The target is large ribosomal subunit protein bL9, from the Terrabacteria group.

Target sequence: MKVILLKDVKKVGKKDEIVDVSDGYATNFLIPRKLAVPYNERTISQLKANQARALAEEKAHKEEALVNKKKLEEKEISFILAIGEKGKAFGAITAKKVEEKIKEEFKINVDRRKFVNFQPLNQLGPTIVEIELFKDVIAKVKVLVKDKE

Starting binder sequence: GLEQEIAFAITKIEANAEFMDYAIEALMNGDEYERKRGLKAYKNYSKFYKKWSKILAKLVKELAAQ

Structure prediction before any mutation:
Amino acid sequence: MKVILLKDVKKVGKKDEIVDVSDGYATNFLIPRKLAVPYNERTISQLKANQARALAEEKAHKEEALVNKKKLEEKEISFILAIGEKGKAFGAITAKKVEEKIKEEFKINVDRRKFVNFQPLNQLGPTIVEIELFKDVIAKVKVLVKDKE
Amino acid sequence: GLEQEIAFAITKIEANAEFMDYAIEALMNGDEYERKRGLKAYKNYSKFYKKWSKILAKLVKELAAQ
Repeated sequence: MKVILLKDVKKVGKKDEIVDVSDGYATNFLIPRKLAVPYNERTISQLKANQARALAEEKAHKEEALVNKKKLEEKEISFILAIGEKGKAFGAITAKKVEEKIKEEFKINVDRRKFVNFQPLNQLGPTIVEIELFKDVIAKVKVLVKDKE
Repeated sequence: GLEQEIAFAITKIEANAEFMDYAIEALMNGDEYERKRGLKAYKNYSKFYKKWSKILAKLVKELAAQ
């Protein structure tokens, strides 16, 4: 019988794939374990509706990410580090501090897990912090680290 | 001073360890795109973790010799 897989099944197929399997395998193993549903007009229609909804959500999230990228790239954010003896900074600007500053100044919640090759900032001057807001949408945030006067 | 350098090295170690953990989560739970990105991130942060671990070990030896 034909079934639609609900999950990846080893040696059978991938999630959302339509596969033809023995009736016994479908009715005694796949369907009872919620690994598949019978292929019919109702189940394929529901699959297509779910796929269309997921695609629309993805497009909406990408559009939001593009708007946020523009906002984040429009102005520079700044931090102050206290400089001790021999030009060594006391502490560093962590990803968490950058995340918090962005939320304060832009009202945008970024995820520090999406920072690209980030190292804590411990030198004065301008730098760029890269954040992947969405697949292939990277914001290049201008950051200025200033000395405490 | 030496104590400041040790604290800074610990900050670097901890930050890189945190991002290595995020990269591992992406490798374990992500789709193909996220796994590829996670591998690149893991290699990068692992390199810096090793670097700062060596620096910390040297600094601790210097402190103990004072």

Nothing here is measured in an experiment: structures and binding effects alike are computed predictions.

Round 1 swaps Thr11Val and Lys12Ala in the binder's first helix, and computed binding goes up sharply. Thr11 only grazes target Ala92, whereas Val11 rests against target Pro120. Ala12 gives up the lysine's hydrogen bond to the Pro120 backbone and most of its contact with that residue. Meanwhile, binder Phe8 gains contact with Pro120, and binder Phe19 with target Phe115. Less polar side chains may let the helix settle better around the proline ring, though neither swap can take the credit alone. Both are carried forward in the running best.

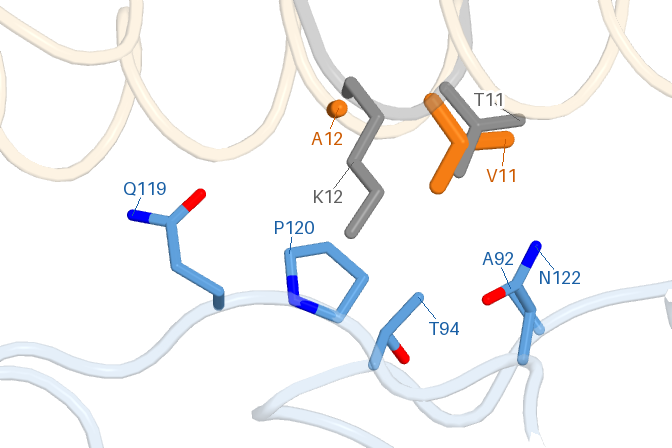
Thr11Val and Lys12Ala with target Ala92, Thr94, Gln119, Pro120 and Asn122, showing old side chains in gray, new ones in orange and target residues in blue. The close-ups each come from a single predicted structure, whose polar contacts are dashed; the text goes by what most predictions agree on, which may be fewer bonds.

Round 2 pairs Phe19Met with Tyr33Lys and comes out far behind in the prediction. In the running best, Phe19 on the first helix lies against target Ala95, Phe115 and Phe118. Tyr33, on the second helix, hydrogen-bonds to target Glu132 and touches Lys135. The variant cannot be placed reliably, so its contacts are unknown. Methionine may fill the hydrophobic patch less well than a ring, and lysine may be repelled by Lys135.

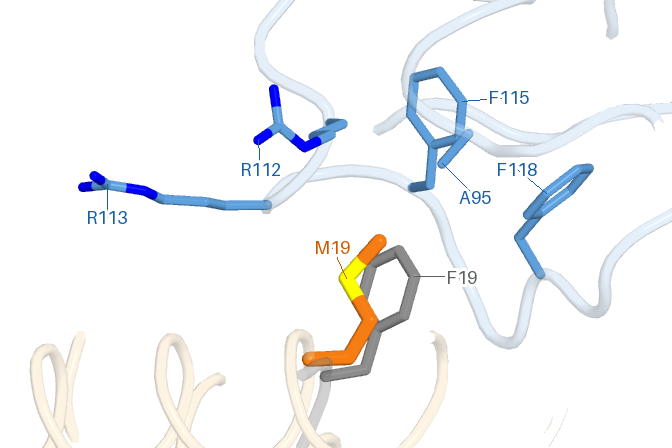
Phe19Met with target Ala95, Arg112, Arg113, Phe115 and Phe118.

With Gly1Arg and Arg37Ile in round 3, computed binding falls steeply. Gly1, at the binder's tip, has no lasting contact with the target. Arg37, on the second helix, forms a salt bridge with target Glu132 and hydrogen-bonds to the backbone of target Lys114, despite lying near that lysine's positive charge. Isoleucine can make neither bond, so it is the likelier cause, but the swaps come together and the variant has no dependable pose.

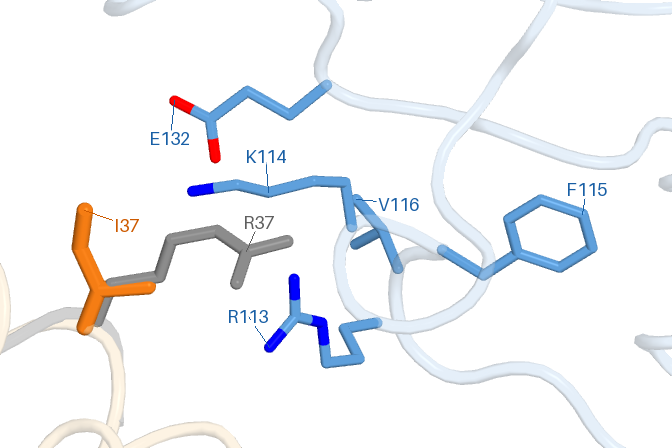
Arg37Ile, laid onto the earlier design's pose, with target Arg113, Lys114, Phe115, Val116 and Glu132.

Round 4 brings Ala12Pro and Glu34Ala, and computed binding holds level. Ala12 only brushes target Pro120, and the proline does the same while also grazing Gln119. Ala34, on the second helix, loses the glutamate's faint contact with target Lys114. Binder Phe8 also loses its packing against target Ala92 and Pro120, with no clear cost. Positions 12 and 34 seem peripheral, and the running best stays as it is.

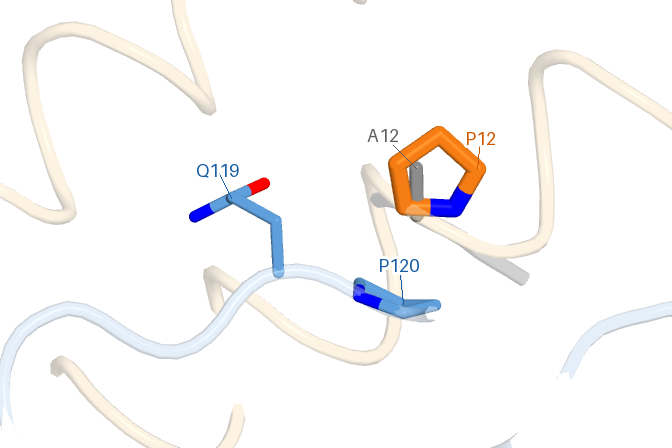
Ala12Pro with target Gln119 and Pro120.

In round 5, Glu18Arg and Phe48Ile leave the design far behind in the prediction. Glu18, on the first helix, has a salt bridge with target Arg112, and Phe48, on the second, leans on target Gln119. No trustworthy pose emerges for the variant. An arginine facing another arginine could turn attraction into repulsion, while isoleucine lacks a flat face to lay against the glutamine. Either could account for the loss.

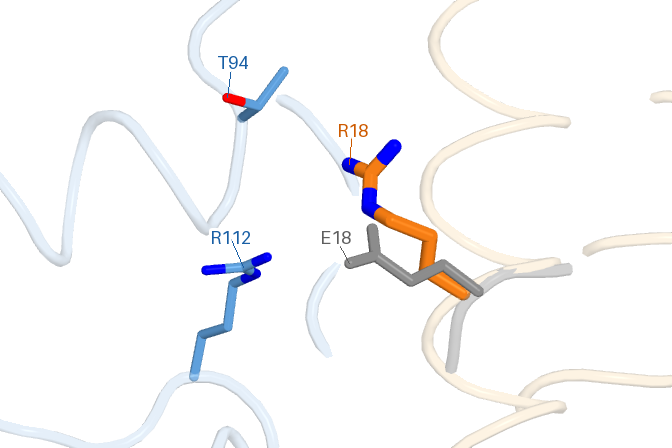
Glu18Arg, laid onto the earlier design's pose, with target Thr94 and Arg112.

Round 6 makes the single swap Ala57Lys, and computed binding goes up. The position lies late in the second helix, where neither alanine nor lysine is in steady contact with the target, so the contacts do not explain the gain. Lys57 joins Val11 and Ala12 in the running best.

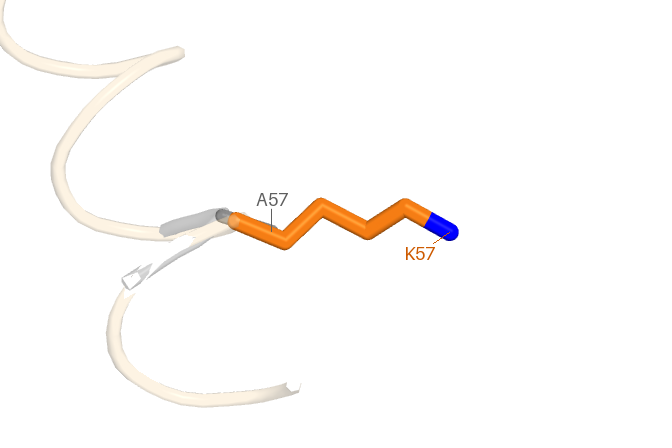
Ala57Lys, with no target residue close enough to be drawn.

Gln4Glu, in round 7, leaves computed binding about where it is. Near the start of the first helix, Gln4 sits against target Phe90, and glutamate does too. The two side chains are almost the same shape, and the added charge finds no partner, which may be why little changes. The swap is not kept.

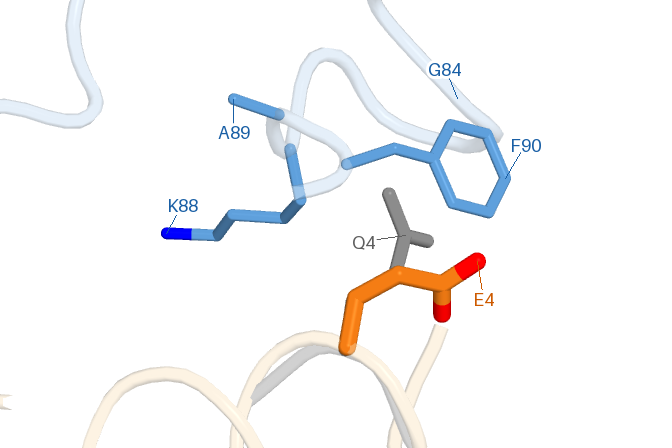
Gln4Glu with target Gly84, Lys88, Ala89 and Phe90.

Round 8 tries Glu25Asp, which comes out even in the prediction. Glu25, on the first helix, forms a salt bridge with target Arg113, but the shorter aspartate makes no stable contact. Binder Phe19 also slips away from target Phe118. The bridge apparently contributes little, as is common for charge pairs open to water. Glu25 stays.

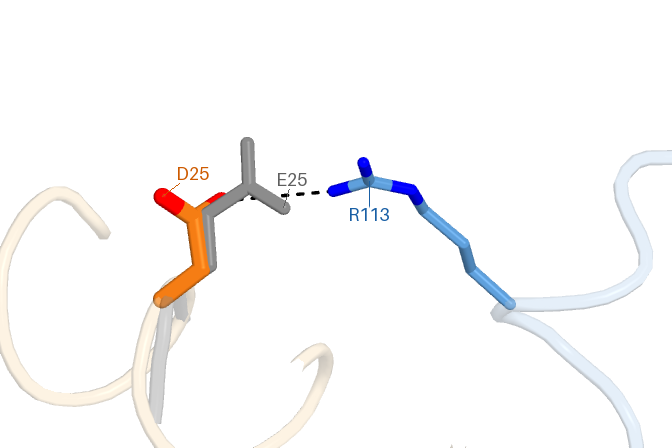
Glu25Asp with target Arg113.

For Gln4Trp in round 9, computed binding is essentially unchanged. Tryptophan meets target Phe90 just as glutamine does, and binder Phe19 loses its contact with target Phe118. Setting a large aromatic ring beside Phe90 brings no evident reward, and the swap is dropped.

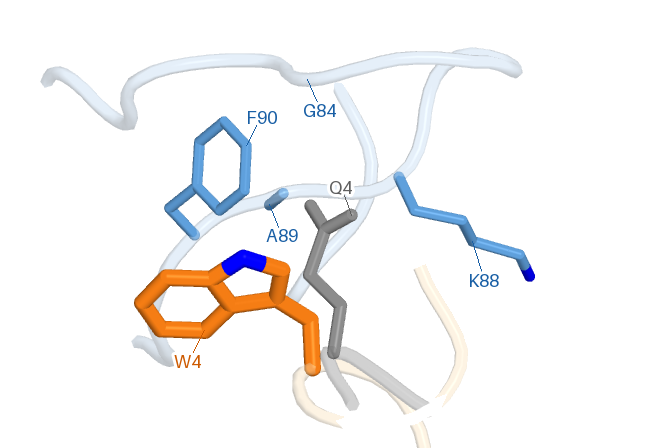
Gln4Trp with target Gly84, Lys88, Ala89 and Phe90.

Round 10 combines Phe8Ile with Trp52Phe, and computed binding goes down a long way. Phe8, on the first helix, spans target Ala92, Pro120 and Asn122, while isoleucine only skims Asn122. On the second helix, position 52 has a faint contact with target Gln119 with either ring. Binder Phe19 also loses target Phe115. The shrunken contact at position 8 is the more obvious explanation, although the smaller ring at 52 may matter too.

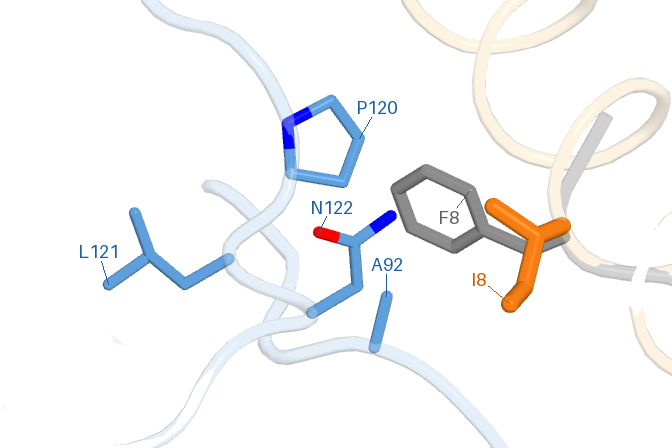
Phe8Ile with target Ala92, Pro120, Leu121 and Asn122.

Phe8Met and Asn44Leu, the swaps of round 11, come out far behind in the prediction. Methionine keeps target Ala92 and Asn122 but misses Pro120. On the second helix, Leu44 still touches target Asn117, yet cannot form the hydrogen bond that Asn44 makes to it. This round and the previous one both suggest a preference for a ring at position 8, though each has a second swap that could be responsible.

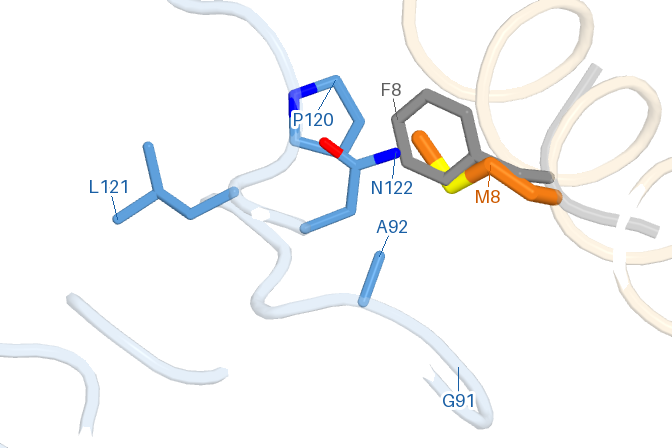
Phe8Met with target Gly91, Ala92, Pro120, Leu121 and Asn122.

Round 12 changes only Phe48Gln, and computed binding goes down. Glutamine still lies against target Gln119, so the partner is the same. The difference may be in the quality of the contact: a rigid ring offers a broad face to the target's amide, whereas a flexible glutamine offers less surface. Phe48 remains.

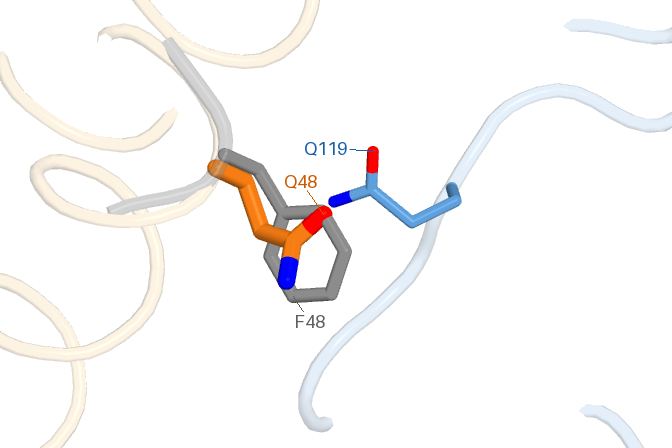
Phe48Gln with target Gln119.

With Phe48Tyr in round 13, the prediction puts the design level with the running best. Tyrosine keeps the ring and the contact with target Gln119, and its hydroxyl adds no hydrogen bond to the target. This fits the idea that the ring is what counts here. The swap is not carried forward.

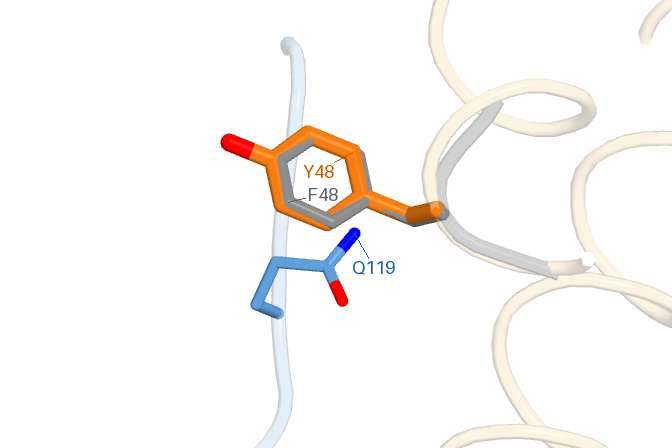
Phe48Tyr with target Gln119.

Round 14 introduces Glu18Asp and Asn44Asp, and computed binding hardly moves. Asp18 loses the salt bridge to target Arg112. Asp44 preserves both the hydrogen bond and the close fit to target Asn117, and binder Trp52 gains a hydrogen bond to target Gln119. The bridge at position 18 therefore looks dispensable, unless the other changes make up for it. Neither swap is retained.

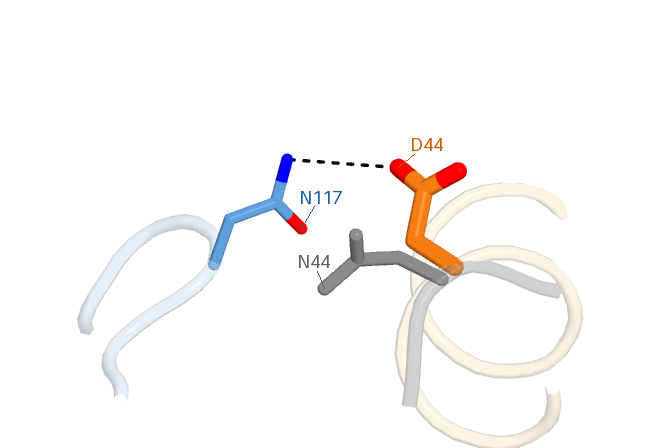
Asn44Asp with target Asn117.

In round 15, Gln4Arg and Asn44Tyr come out neither ahead nor behind in the prediction. Arg4 keeps target Phe90, adds contact with Lys88 and hydrogen-bonds to the backbone of Glu85. Tyr44 bonds to the backbone of target Asn117 and rests against both Asn117 and Gln119, while binder Phe19 picks up target Arg112. The extra contacts bring no net gain, perhaps because fixing long side chains in place and shedding their water has a cost. The running best is unchanged.

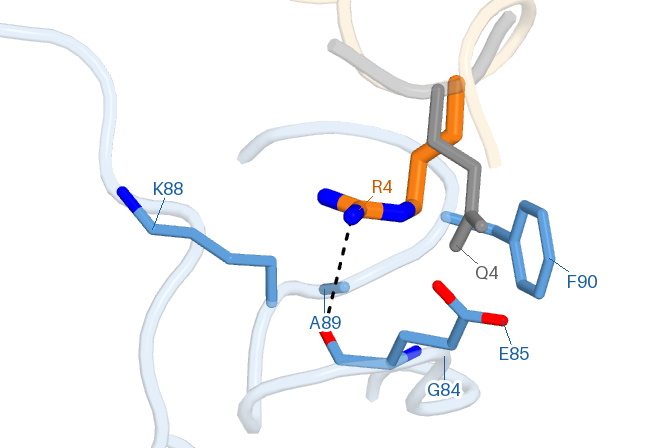
Gln4Arg with target Gly84, Glu85, Lys88, Ala89 and Phe90.

Round 16 swaps Val11Thr and Phe48His, and computed binding stays about the same. Threonine, the starting residue, now sits against target Pro120 as valine does, and histidine keeps a flat ring on target Gln119. Since threonine returns without evident loss, Lys12Ala may have supplied much of the gain in round 1, although the accompanying histidine leaves this uncertain. Val11 and Phe48 stay.

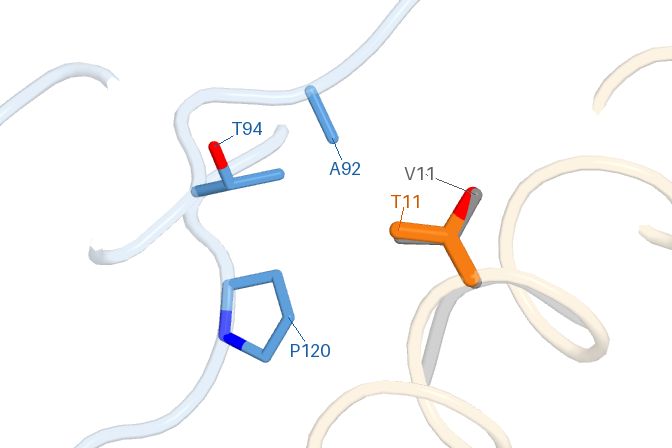
Val11Thr with target Ala92, Thr94 and Pro120.

Glu18Arg and Tyr33Phe in round 17 send computed binding far down. The variant's placement is too uncertain to give contacts. Arginine replaces the salt-bridge partner of target Arg112 with a like charge, and phenylalanine lacks the hydroxyl with which Tyr33 bonds to target Glu132. Glu18Arg is also part of the large drop in round 5, while Asp18 is tolerated, which points to repulsion more than to the lost bridge. The missing hydroxyl may contribute as well.

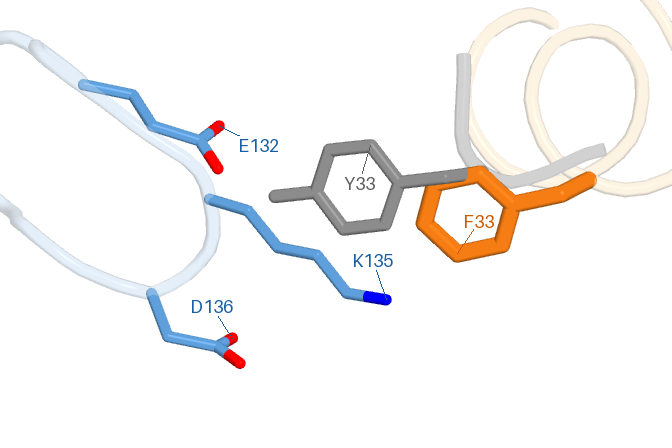
Tyr33Phe, laid onto the earlier design's pose, with target Glu132, Lys135 and Asp136.

Round 18 tries Glu25Gly and ends in a tie in the prediction. Glycine removes the side chain altogether, and with it the salt bridge to target Arg113. As with aspartate, the design seems not to depend on that pairing. The swap is not adopted.

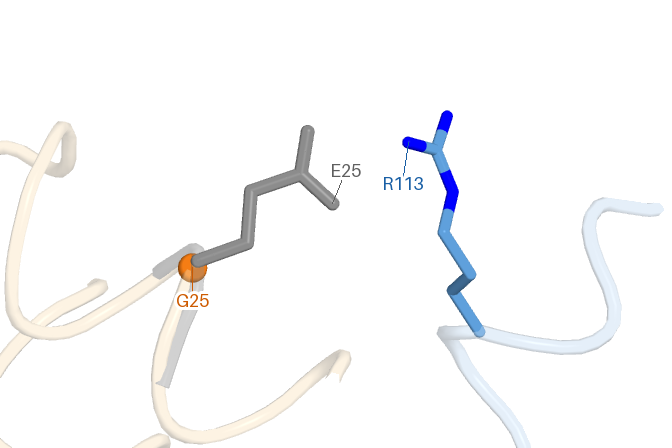
Glu25Gly with target Arg113.

Tyr33His, in round 19, leaves computed binding steady. Histidine reproduces the tyrosine's hydrogen bond to target Glu132 and its contact with Lys135, although binder Arg37 loses its bond to the target's Lys114 backbone. A ring able to donate a hydrogen bond appears to suit this position. Lysine and phenylalanine each lack one of those features, but each is seen only alongside another swap. Tyr33 is kept.

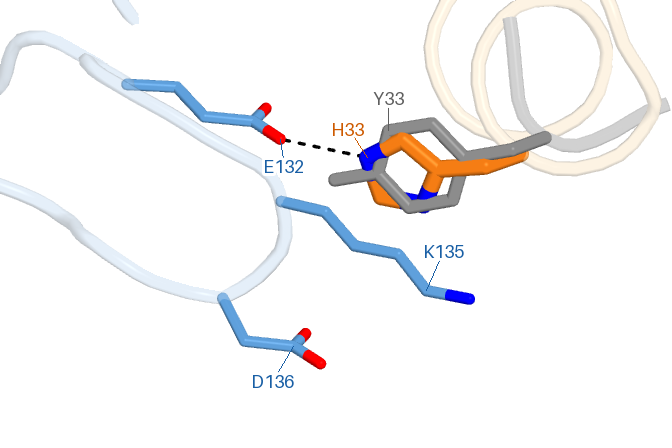
Tyr33His with target Glu132, Lys135 and Asp136.

The best design overall is the one from round 6, carrying Thr11Val, Lys12Ala and Ala57Lys. It comes out far ahead of the start in the prediction, and its interface is modelled with confidence.

Final binder sequence: GLEQEIAFAIVAIEANAEFMDYAIEALMNGDEYERKRGLKAYKNYSKFYKKWSKILKKLVKELAAQ

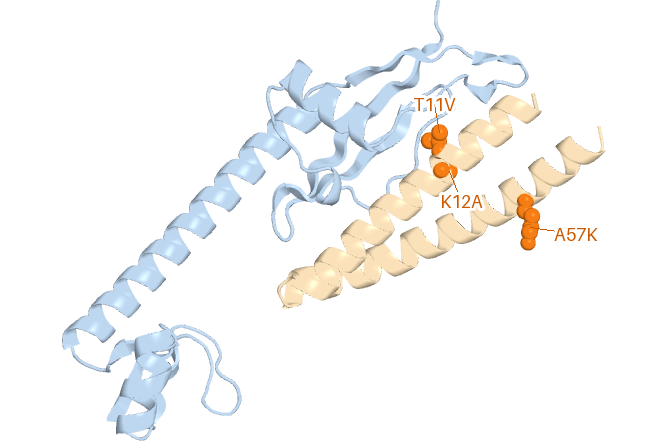
The whole final complex, with the target in pale blue, the binder in pale orange and the side chains that differ from the start as orange spheres.

Against this target, the predictions favor a first helix with aromatic anchors and compact residues between them. Binder Phe8 covers target Ala92, Pro120 and Asn122, and binder Phe19 covers target Ala95, Phe115 and Phe118. Valine or threonine fits at position 11, and alanine at 12 appears preferable to lysine. Binder Ala15 also meets Pro120, while Asn16 and Tyr22 hydrogen-bond to target Gln119 and Arg112, though none of these is varied.

On the second helix, the predictions favor tyrosine or histidine at 33 and arginine at 37, both facing target Glu132. Position 44 appears to want a hydrogen-bonding partner for target Asn117, whether asparagine, aspartate or tyrosine, next to the unvaried Tyr45, which bonds to the target backbone. Position 48 prefers a ring against target Gln119: phenylalanine, tyrosine or histidine. Lysine at 57 improves computed binding without a steady target contact, and positions 4 and 25 accept very different side chains.

The predictions argue against glutamine at 48. Less certainly, because the evidence comes from paired swaps, they also argue against a positive charge at 18 facing target Arg112, the loss of a ring at 8, 19 or 33, and side chains that cannot hydrogen-bond at 33, 37 or 44.